# Designing a minibinder for the helix and strand face of an ACT domain

A binder that approaches a helix lying beside a β-strand has a mixed chemical problem to solve. It must cover nonpolar side chains while finding partners for the amides, hydroxyls and backbone groups among them, which give up their hydrogen bonds to water as they are buried. Here that surface belongs to the bacterial UPF0735 ACT domain-containing protein BWY81_01185, and the binder has 64 residues. Nothing here is measured at the bench: all structures and effects on binding are computed predictions.

Target sequence: MLKDYLIVEKSALPDYFLKVVEARRLLESGAVQQVSNVCEQVGISRSTYYKYKDKVIEPSKLPVGRKAVLLLMLNHESGVLSKVLNRLSGFGVNILTITQSLPIHDRASVTISMDISELNDSLEALLTSLEEAPGVEMLKLVAVE

Starting binder: SPSDYFPFGSPEFRKAFRKMMAEYGDASPEELFQAFKKMMAQFVDGLSDKVLRQLLRNARRDFA

Here is the predicted structure of the unmutated complex.
């Protein structure tokens, strides 16, 4: 959450924060394929990269009011989870994390965190589409931030 | 959680991803994507290319 952050001009930061951001951009764009290579290129260690990669946020990537968490109960059947993820992608959602419990009695709970800043329809339309998907037995919007 | 059972982030996924990156990490972006798509088929079926590209981007950031 933003309450744990400060806004600081780049010129006031140690260079390794800026290098972590550059390394992340190169990996995300595909310009560099491996963490070891990008770290060597920008001049940081792999340990520095992993330590800070989720702690330094570019303004265009700020999660304020753009992040949501869904809880789903899915049938443990082939293709159910994939269909959910494909539908999320179709609405312009960027999937951040997926956590699935071990199936119990042919059901599994799934928690998905996602960036909805580029959502191409209403959140209500997205939730309705997911509730209608075969094999989705329960859906709950746990958080929007 | 220690019970993250979806393949993304699991020990099995990380091992497969590192093996793929050892072979294809310096390949063209499209060759790497096709290798990732083939690797993901070992774990899950039916993901669109758009989702697969998103997962690859996240995996390179987090596990490579």
């Amino acid at each position: 959450m933003l309450k744990d952050y400060l806004i600081v001009e780049k010129s006031a930061l140690p260079d390794y924060f800026l290098k972590v951001v550059e390394a992340r951009r190169l990996l995300e764009s595909g310009a560099v394929q491996q963490v070891s290579n990008v770290c060597e290129q920008v001049g940081i260690s792999r340990s520095t990269y992993y330590k800070y990669k989720d702690k330094v946020i570019e303004p265009s990537k700020l999660p304020v009011g753009r992040k949501a968490v869904l809880l789903l109960m899915l049938n443990h059947e082939s293709g159910v989870l994939s269909k959910v993820l494909n539908r999320l992608s179709g609405f312009g959602v960027n999937i951040l994390t997926i956590t699935q419990s071990l199936p119990i009695h042919d059901r599994a709970s799934v928690t998905i965190s996602m960036d909805i800043s580029e959502l191409n329809d209403s959140l209500e339309a997205l939730l309705t589409s997911l509730e209608e998907a075969p094999g989705v037995e329960m859906l709950k919007l746990v958080a929007v931030e | 959680s220690p019970s993250d059972y979806f393949p993304f982030g699991s020990p099995e996924f990380r091992k497969a991803f590192r093996k793929m990156m050892a072979e294809y990490g310096d390949a063209s972006p499209e060759e790497l994507f096709q290798a990732f798509k083939k690797m993901m088929a070992q774990f899950v079926d039916g993901l669109s290319d758009k989702v697969l590209r998103q997962l690859l981007r996240n995996a390179r950031r987090d596990f490579a």

In the starting model, the binder's N-terminal loop lies near the target strand around Ile98. Its third helix and the loop leading into it run across the target helix that spans Leu81 to Ser89 and on toward Ile95. Each design carries one mutation and is compared with the baseline, the best design up to that point.

## The N-terminus and the path along helix 3

D4L, in the N-terminal loop, leaves predicted binding about where it is. The binder's Asp4 only grazes the target's Thr99 and Gln100, so there is little to lose. The leucine design cannot be placed reliably, which leaves its contacts unknown, and the starting design remains the baseline.

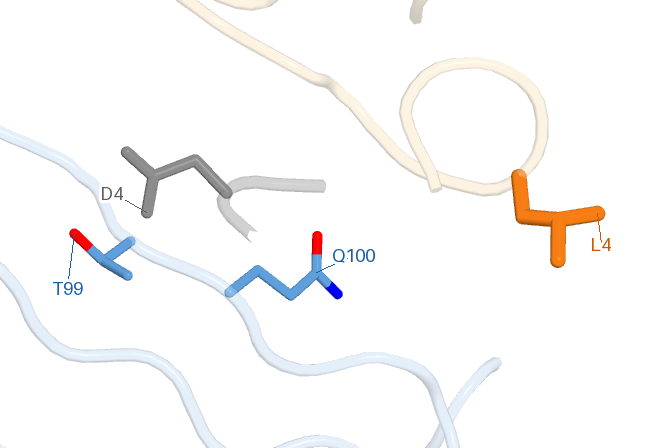
D4L overlaid on the baseline pose near Thr99 and Gln100, with the old side chain gray, the new one orange and target residues blue. These views use one predicted model apiece and draw its polar contacts as dashes; the text goes by what most predictions agree on, which may be fewer bonds.

L47D, in the loop before helix 3, is predicted to diminish binding. The binder's Leu47 rests against Ser82 and Leu85 of the target helix. The aspartate design has no dependable pose, but a likely explanation is that a short, charged side chain covers Leu85 poorly and is costly to strip of water. Leucine stays.

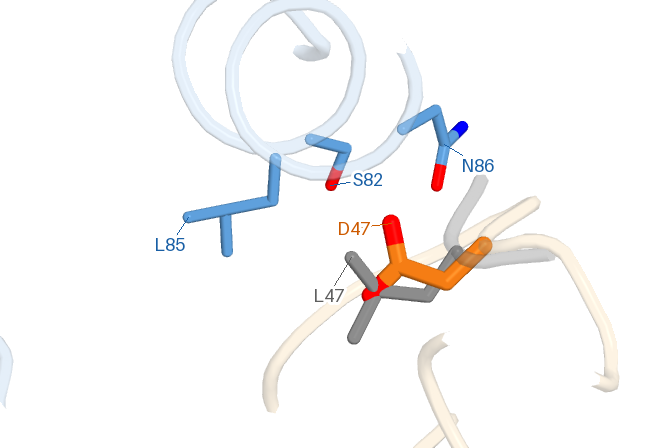
L47D overlaid on the baseline pose beside the target's Ser82, Leu85 and Asn86.

With K50R, early in helix 3, the modelled interaction is essentially unchanged. Lysine and arginine both lie against the target's Ser89 and hydrogen-bond to its backbone, although the binder's Gln54 loses its packing against Asn94 in the arginine design. Either long, basic side chain seems able to do the job, and Lys50 is retained.

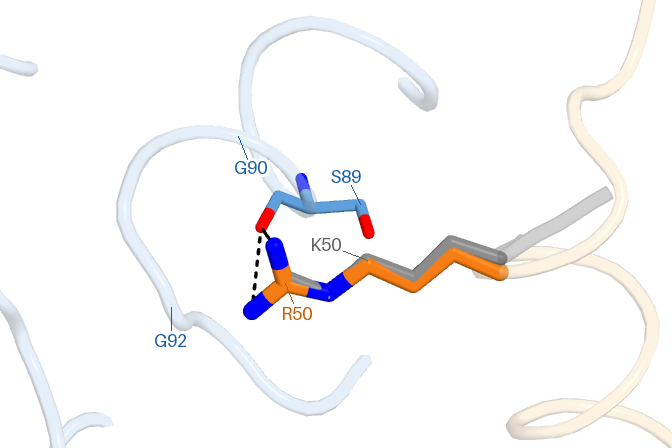
K50R beside the target's Ser89, Gly90 and Gly92.

Q54N, one turn further along, is predicted to stabilize the complex. The binder's Gln54 hydrogen-bonds to the target's Asn94 and to the backbone of Val93 and Ile95. Asparagine gives up the Val93 bond, keeps the others, and now nestles against Ile95 as well as Asn94. The shorter amide probably fits the strand more snugly and has less flexibility to lose. This design becomes the baseline.

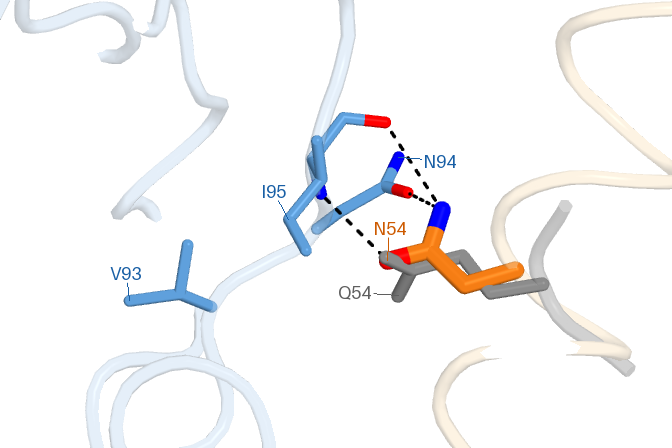
Q54N beside the target's Val93, Asn94 and Ile95.

N58I makes no appreciable difference to predicted binding. The binder's Asn58 hydrogen-bonds to the backbone of the target's Ile95, whereas isoleucine makes nonpolar contact with Ile95 and Leu96. The binder's Asn54 also loses its bond to that backbone. The new packing may roughly offset the lost polar contacts, and Asn58 stays.

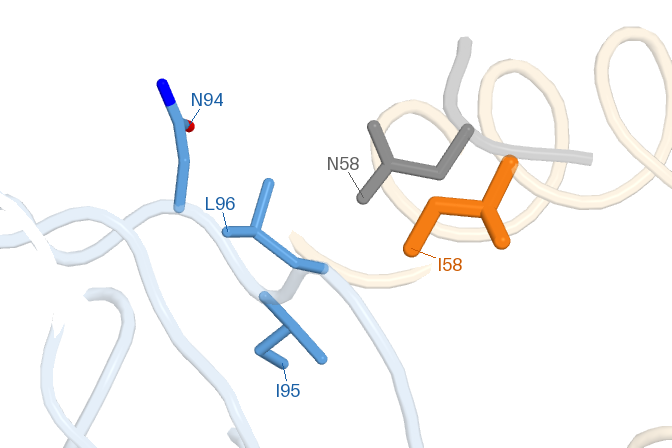
N58I beside the target's Asn94, Ile95 and Leu96.

## The target helix and the outskirts of the site

The modelled interaction gets stronger with V44L, in the loop before helix 3. The binder's Val44 merely brushes the target's Ser82, while leucine reaches Leu81. The added length apparently lets one hydrophobic side chain cover another, and Leu44 joins Asn54 in the baseline.

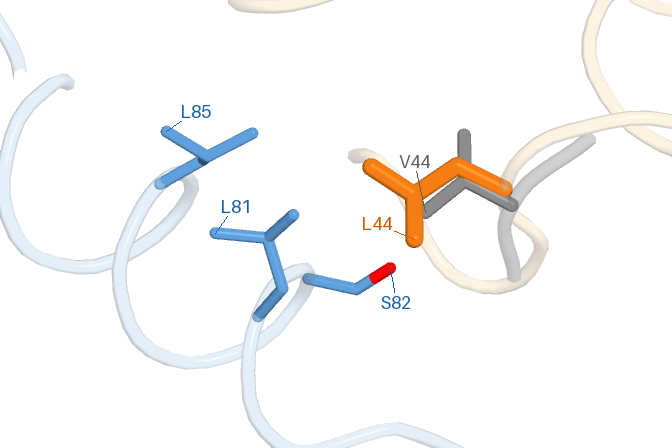
V44L, with the old binder overlaid on the new pose, beside the target's Leu81, Ser82 and Leu85.

A64G, at the binder's C-terminus, is computed to be neutral. The terminal backbone bonds to the target's Tyr50 in the starting model, but in the present baseline alanine makes no persistent contact, and neither does glycine. The mutation is not kept.

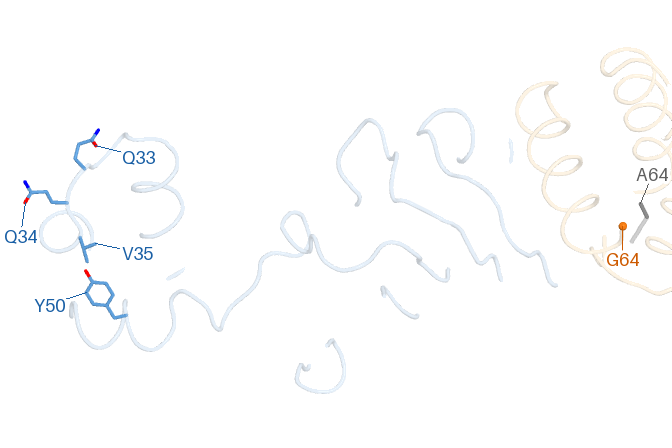
A64G with the target's Gln33, Gln34, Val35 and Tyr50.

L44Q is inferior by the score. Glutamine trades leucine's contact with the target's Leu81 for a hydrogen bond to Ser82, and the binder settles in a different position. Taken with the valine result, this suggests that position 44 needs both reach and nonpolar character, and that a bond to a serine hydroxyl is insufficient compensation. Leu44 stays.

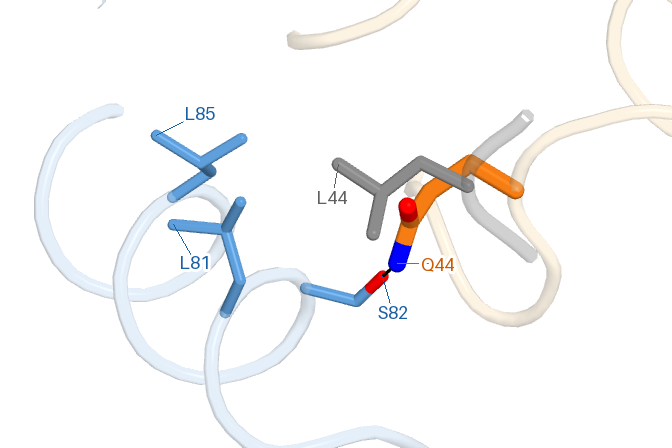
L44Q beside the target's Leu81, Ser82 and Leu85.

V51W, in helix 3, is predicted to destabilize the complex severely. The binder's Val51 sits against the target's Leu85 and Asn86. The tryptophan design yields no trustworthy placement, so crowding is only an inference, but an indole ring would be hard to fit where a valine already meets the target helix. Valine is retained.

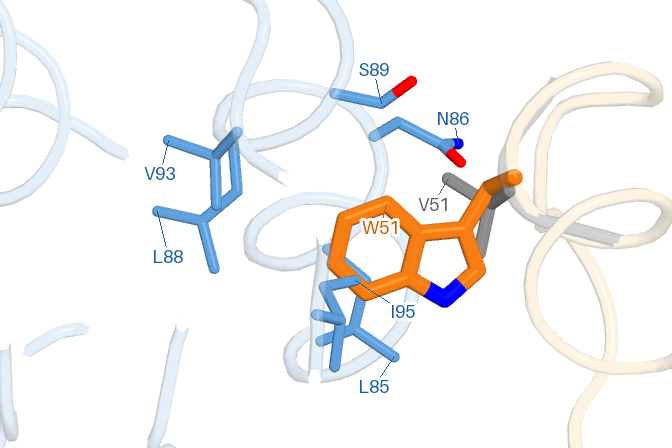
V51W overlaid on the baseline pose among the target's Leu85, Asn86, Leu88, Ser89, Val93 and Ile95.

Predicted binding hardly responds to G25T, in the loop between the binder's first two helices. Neither glycine nor threonine holds a lasting contact with the target, so the added hydroxyl and methyl groups seem to have nothing to engage. The baseline stands.

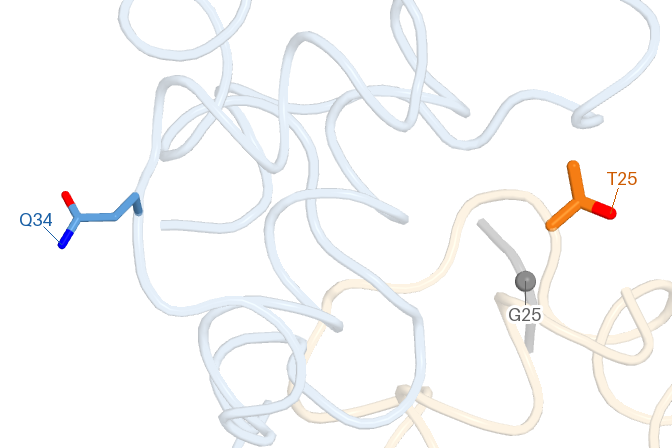
G25T with the target's Gln34.

R61S, near the end of helix 3, is likewise level by the score. The binder moves somewhat, but neither arginine nor serine engages the target consistently. The long side chain and its charge appear dispensable, though removing them brings no gain, and Arg61 remains.

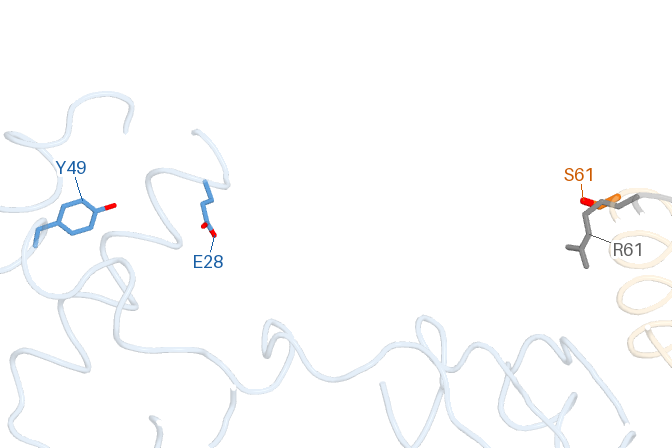
R61S with the target's Glu28 and Tyr49.

G46S is computed to be unfavorable. Both glycine and serine hydrogen-bond through their backbone to the target's Asn86, so the local contacts do not explain the loss. The binder does change position, and one possibility is that this loop needs a backbone conformation that glycine adopts more easily. Gly46 stays.

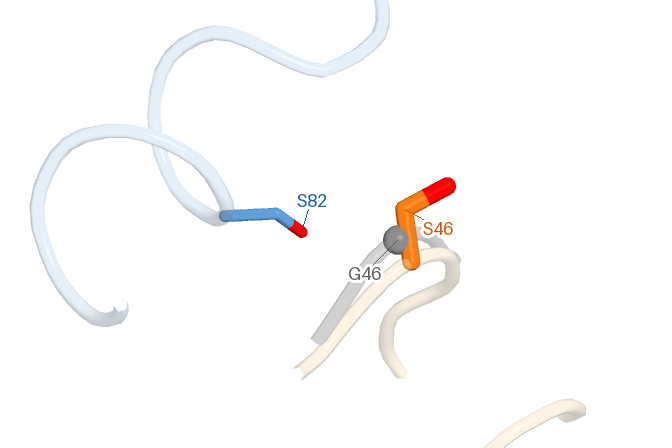
G46S beside the target's Ser82.

## The strand edge and its neighbors

P7V, in the N-terminal loop, is predicted to boost binding greatly. The binder's Pro7 has no regular partner, whereas valine lies against the target's Thr99. The binder also repositions, with Phe6 gaining backbone hydrogen bonding to the target's Gln100 and Phe8 pairing backbone to backbone with Ile98.

This is the pattern of a strand joining the edge of a sheet. Proline lacks an amide hydrogen and restricts the backbone, while β-branched valine favors an extended chain, so much of the benefit probably comes through the neighboring residues. Val7 enters the baseline alongside Leu44 and Asn54.

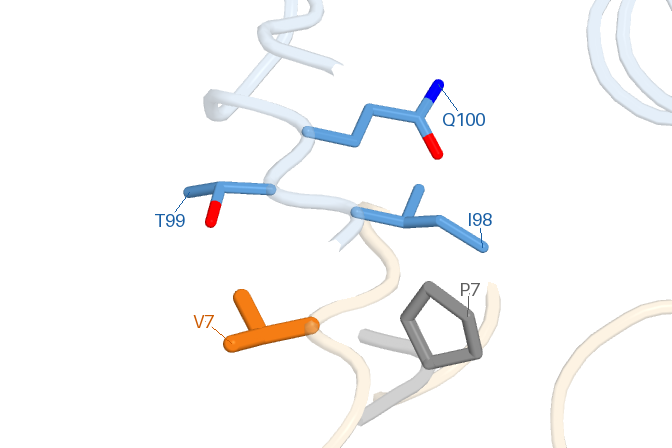
P7V beside the target's Ile98, Thr99 and Gln100.

With V51L, the modelled interaction gets much weaker. Leucine still meets the target's Leu85 but touches Ser89 in place of Asn86. Meanwhile the binder's Lys50 loses its packing against Ser89, and its Leu55 loses contact with Ile98. Since both larger residues tried here fare badly, extra bulk probably keeps helix 3 from seating properly. Val51 is kept.

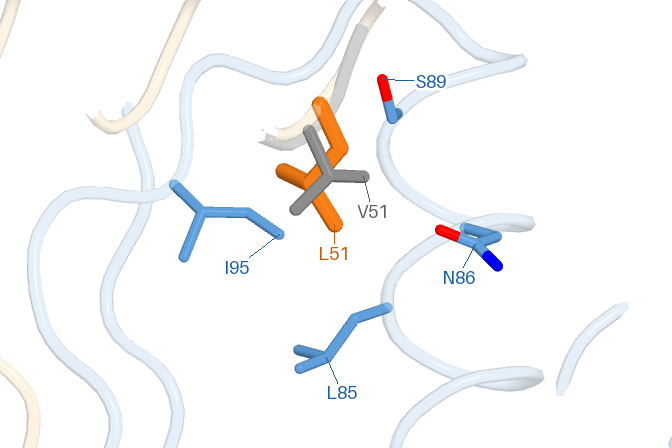
V51L among the target's Leu85, Asn86, Ser89 and Ile95.

S48N, just before helix 3, is computed to be favorable. The binder's Ser48 hydrogen-bonds to the target's Asn86 through both backbone and side chain. Asparagine preserves the backbone bond, lies against Asn86 and extends a hydrogen bond to Ser89, although the binder's Val51 loses touch with Asn86. The longer polar group seems to help by bridging successive turns of the target helix, and this design becomes the baseline.

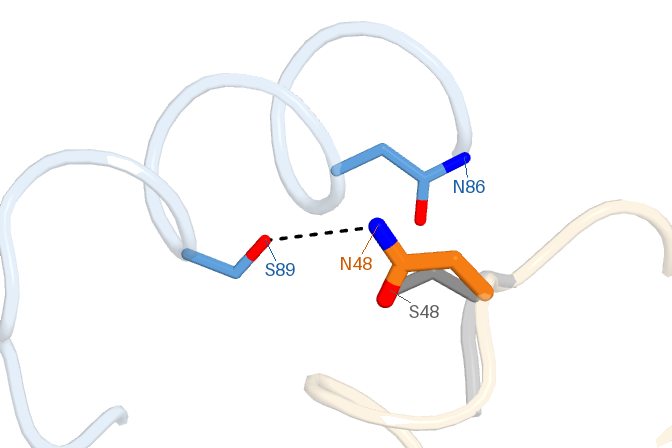
S48N beside the target's Asn86 and Ser89.

D4N has no clear effect on predicted binding. In this baseline the binder's Asp4 skims the target's His76, Gln100 and Pro103, and asparagine makes firmer contact with His76. As with leucine earlier, removing the charge gains nothing, which suggests a peripheral position. Asp4 remains.

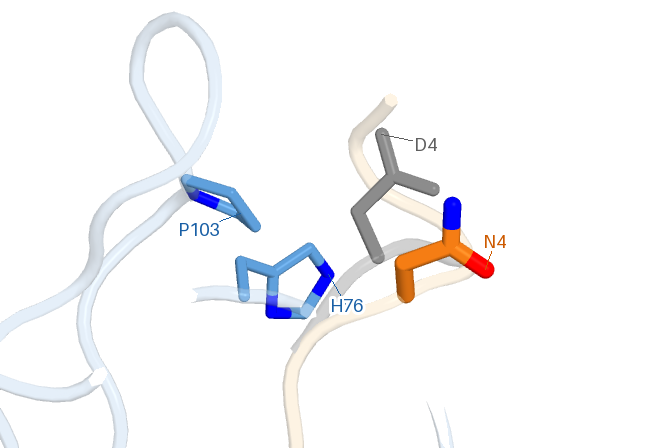
D4N beside the target's His76 and Pro103.

R61T also leaves the modelled interaction much the same. The binder's Arg61 now has a glancing contact with the target's Leu96, and threonine has no stable one. This agrees with the serine result in placing position 61 at the margin of the site, and the baseline is unchanged.

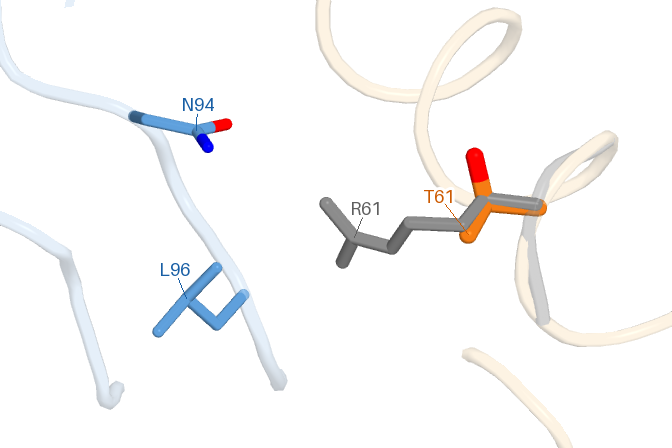
R61T with the target's Asn94 and Leu96.

F6L is predicted to diminish binding sharply. The binder's Phe6 covers the target's Ile98 while its backbone pairs with Gln100; leucine makes only faint contact with Ile98, Thr99 and Gln100. Backbone pairing with Gln100 passes to the binder's Tyr5, and further away Asn48 loses its bond to Ser89 and Asn54 its packing against Ile95. The broad aromatic ring may hold the strand in place in a way that leucine cannot. Phe6 stays.

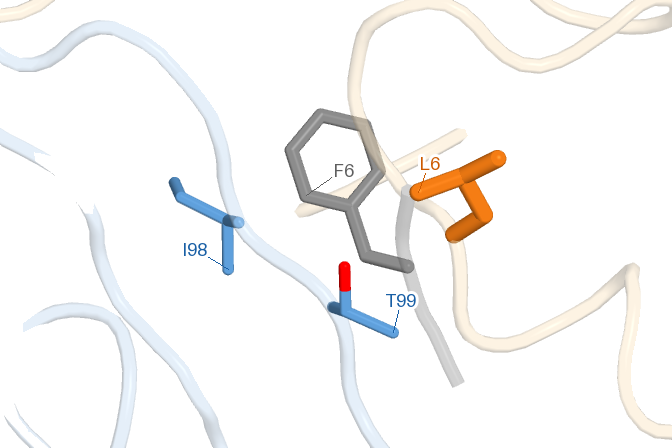
F6L, with the old binder overlaid on the new pose, beside the target's Ile98 and Thr99.

L55I, in helix 3, is far inferior by the score. The binder's Leu55 spans the target's Ile95 and Ile98, but isoleucine keeps hold of neither. The binder is displaced, Phe6 loses its backbone pairing with Gln100, and Phe8 no longer lies against Ile98. The two side chains are isomers, so shape is the likely cause: branching at the β-carbon changes the reach and suits a helix less well. Leucine is retained.

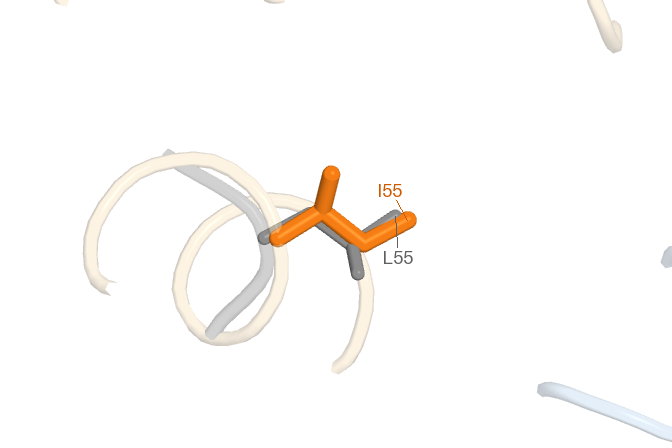
L55I, with the old binder overlaid on the new pose and no target residue near enough to be drawn.

## The assembled interface

The best design overall carries P7V+V44L+S48N+Q54N. It is predicted to bind far more strongly than the starting design, and its interface is modelled with confidence.

Final binder: SPSDYFVFGSPEFRKAFRKMMAEYGDASPEELFQAFKKMMAQFLDGLNDKVLRNLLRNARRDFA

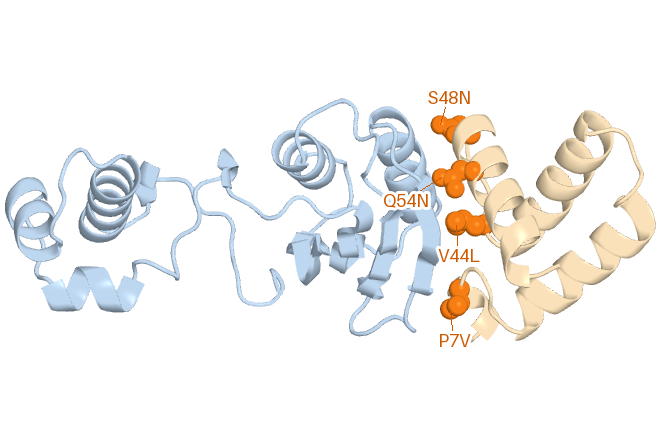
The final complex, with the target pale blue, the binder pale orange and the side chains that differ from the start as orange spheres.

Along the target strand from Ile98 to Gln100, the predictions favor an extended binder segment that pairs through its backbone. That means an aromatic Phe6 over Ile98, valine in preference to proline at position 7, and Phe8 alongside, with Tyr5 reaching to Leu102, though positions 5 and 8 are not varied here.

Across the target's Leu81, Leu85, Ile95 and Ile98, they favor nonpolar side chains of well-matched shape: leucine at binder positions 44, 47 and 55, and a compact valine at 51. Around these, the preferred polar partners are Asn48 for the target's Asn86 and Ser89, lysine or arginine at 50 for the Ser89 backbone, and Asn54 for Asn94 and Ile95. Binder positions 4, 25, 58, 61 and 64 tolerate the replacements tried.

The models argue against polar or charged groups at binder positions 44 and 47, serine in place of Gly46, and added bulk at 51. They also warn against treating hydrophobic residues as interchangeable, since leucine at 6, leucine at 51 and isoleucine at 55 each carry a large predicted cost.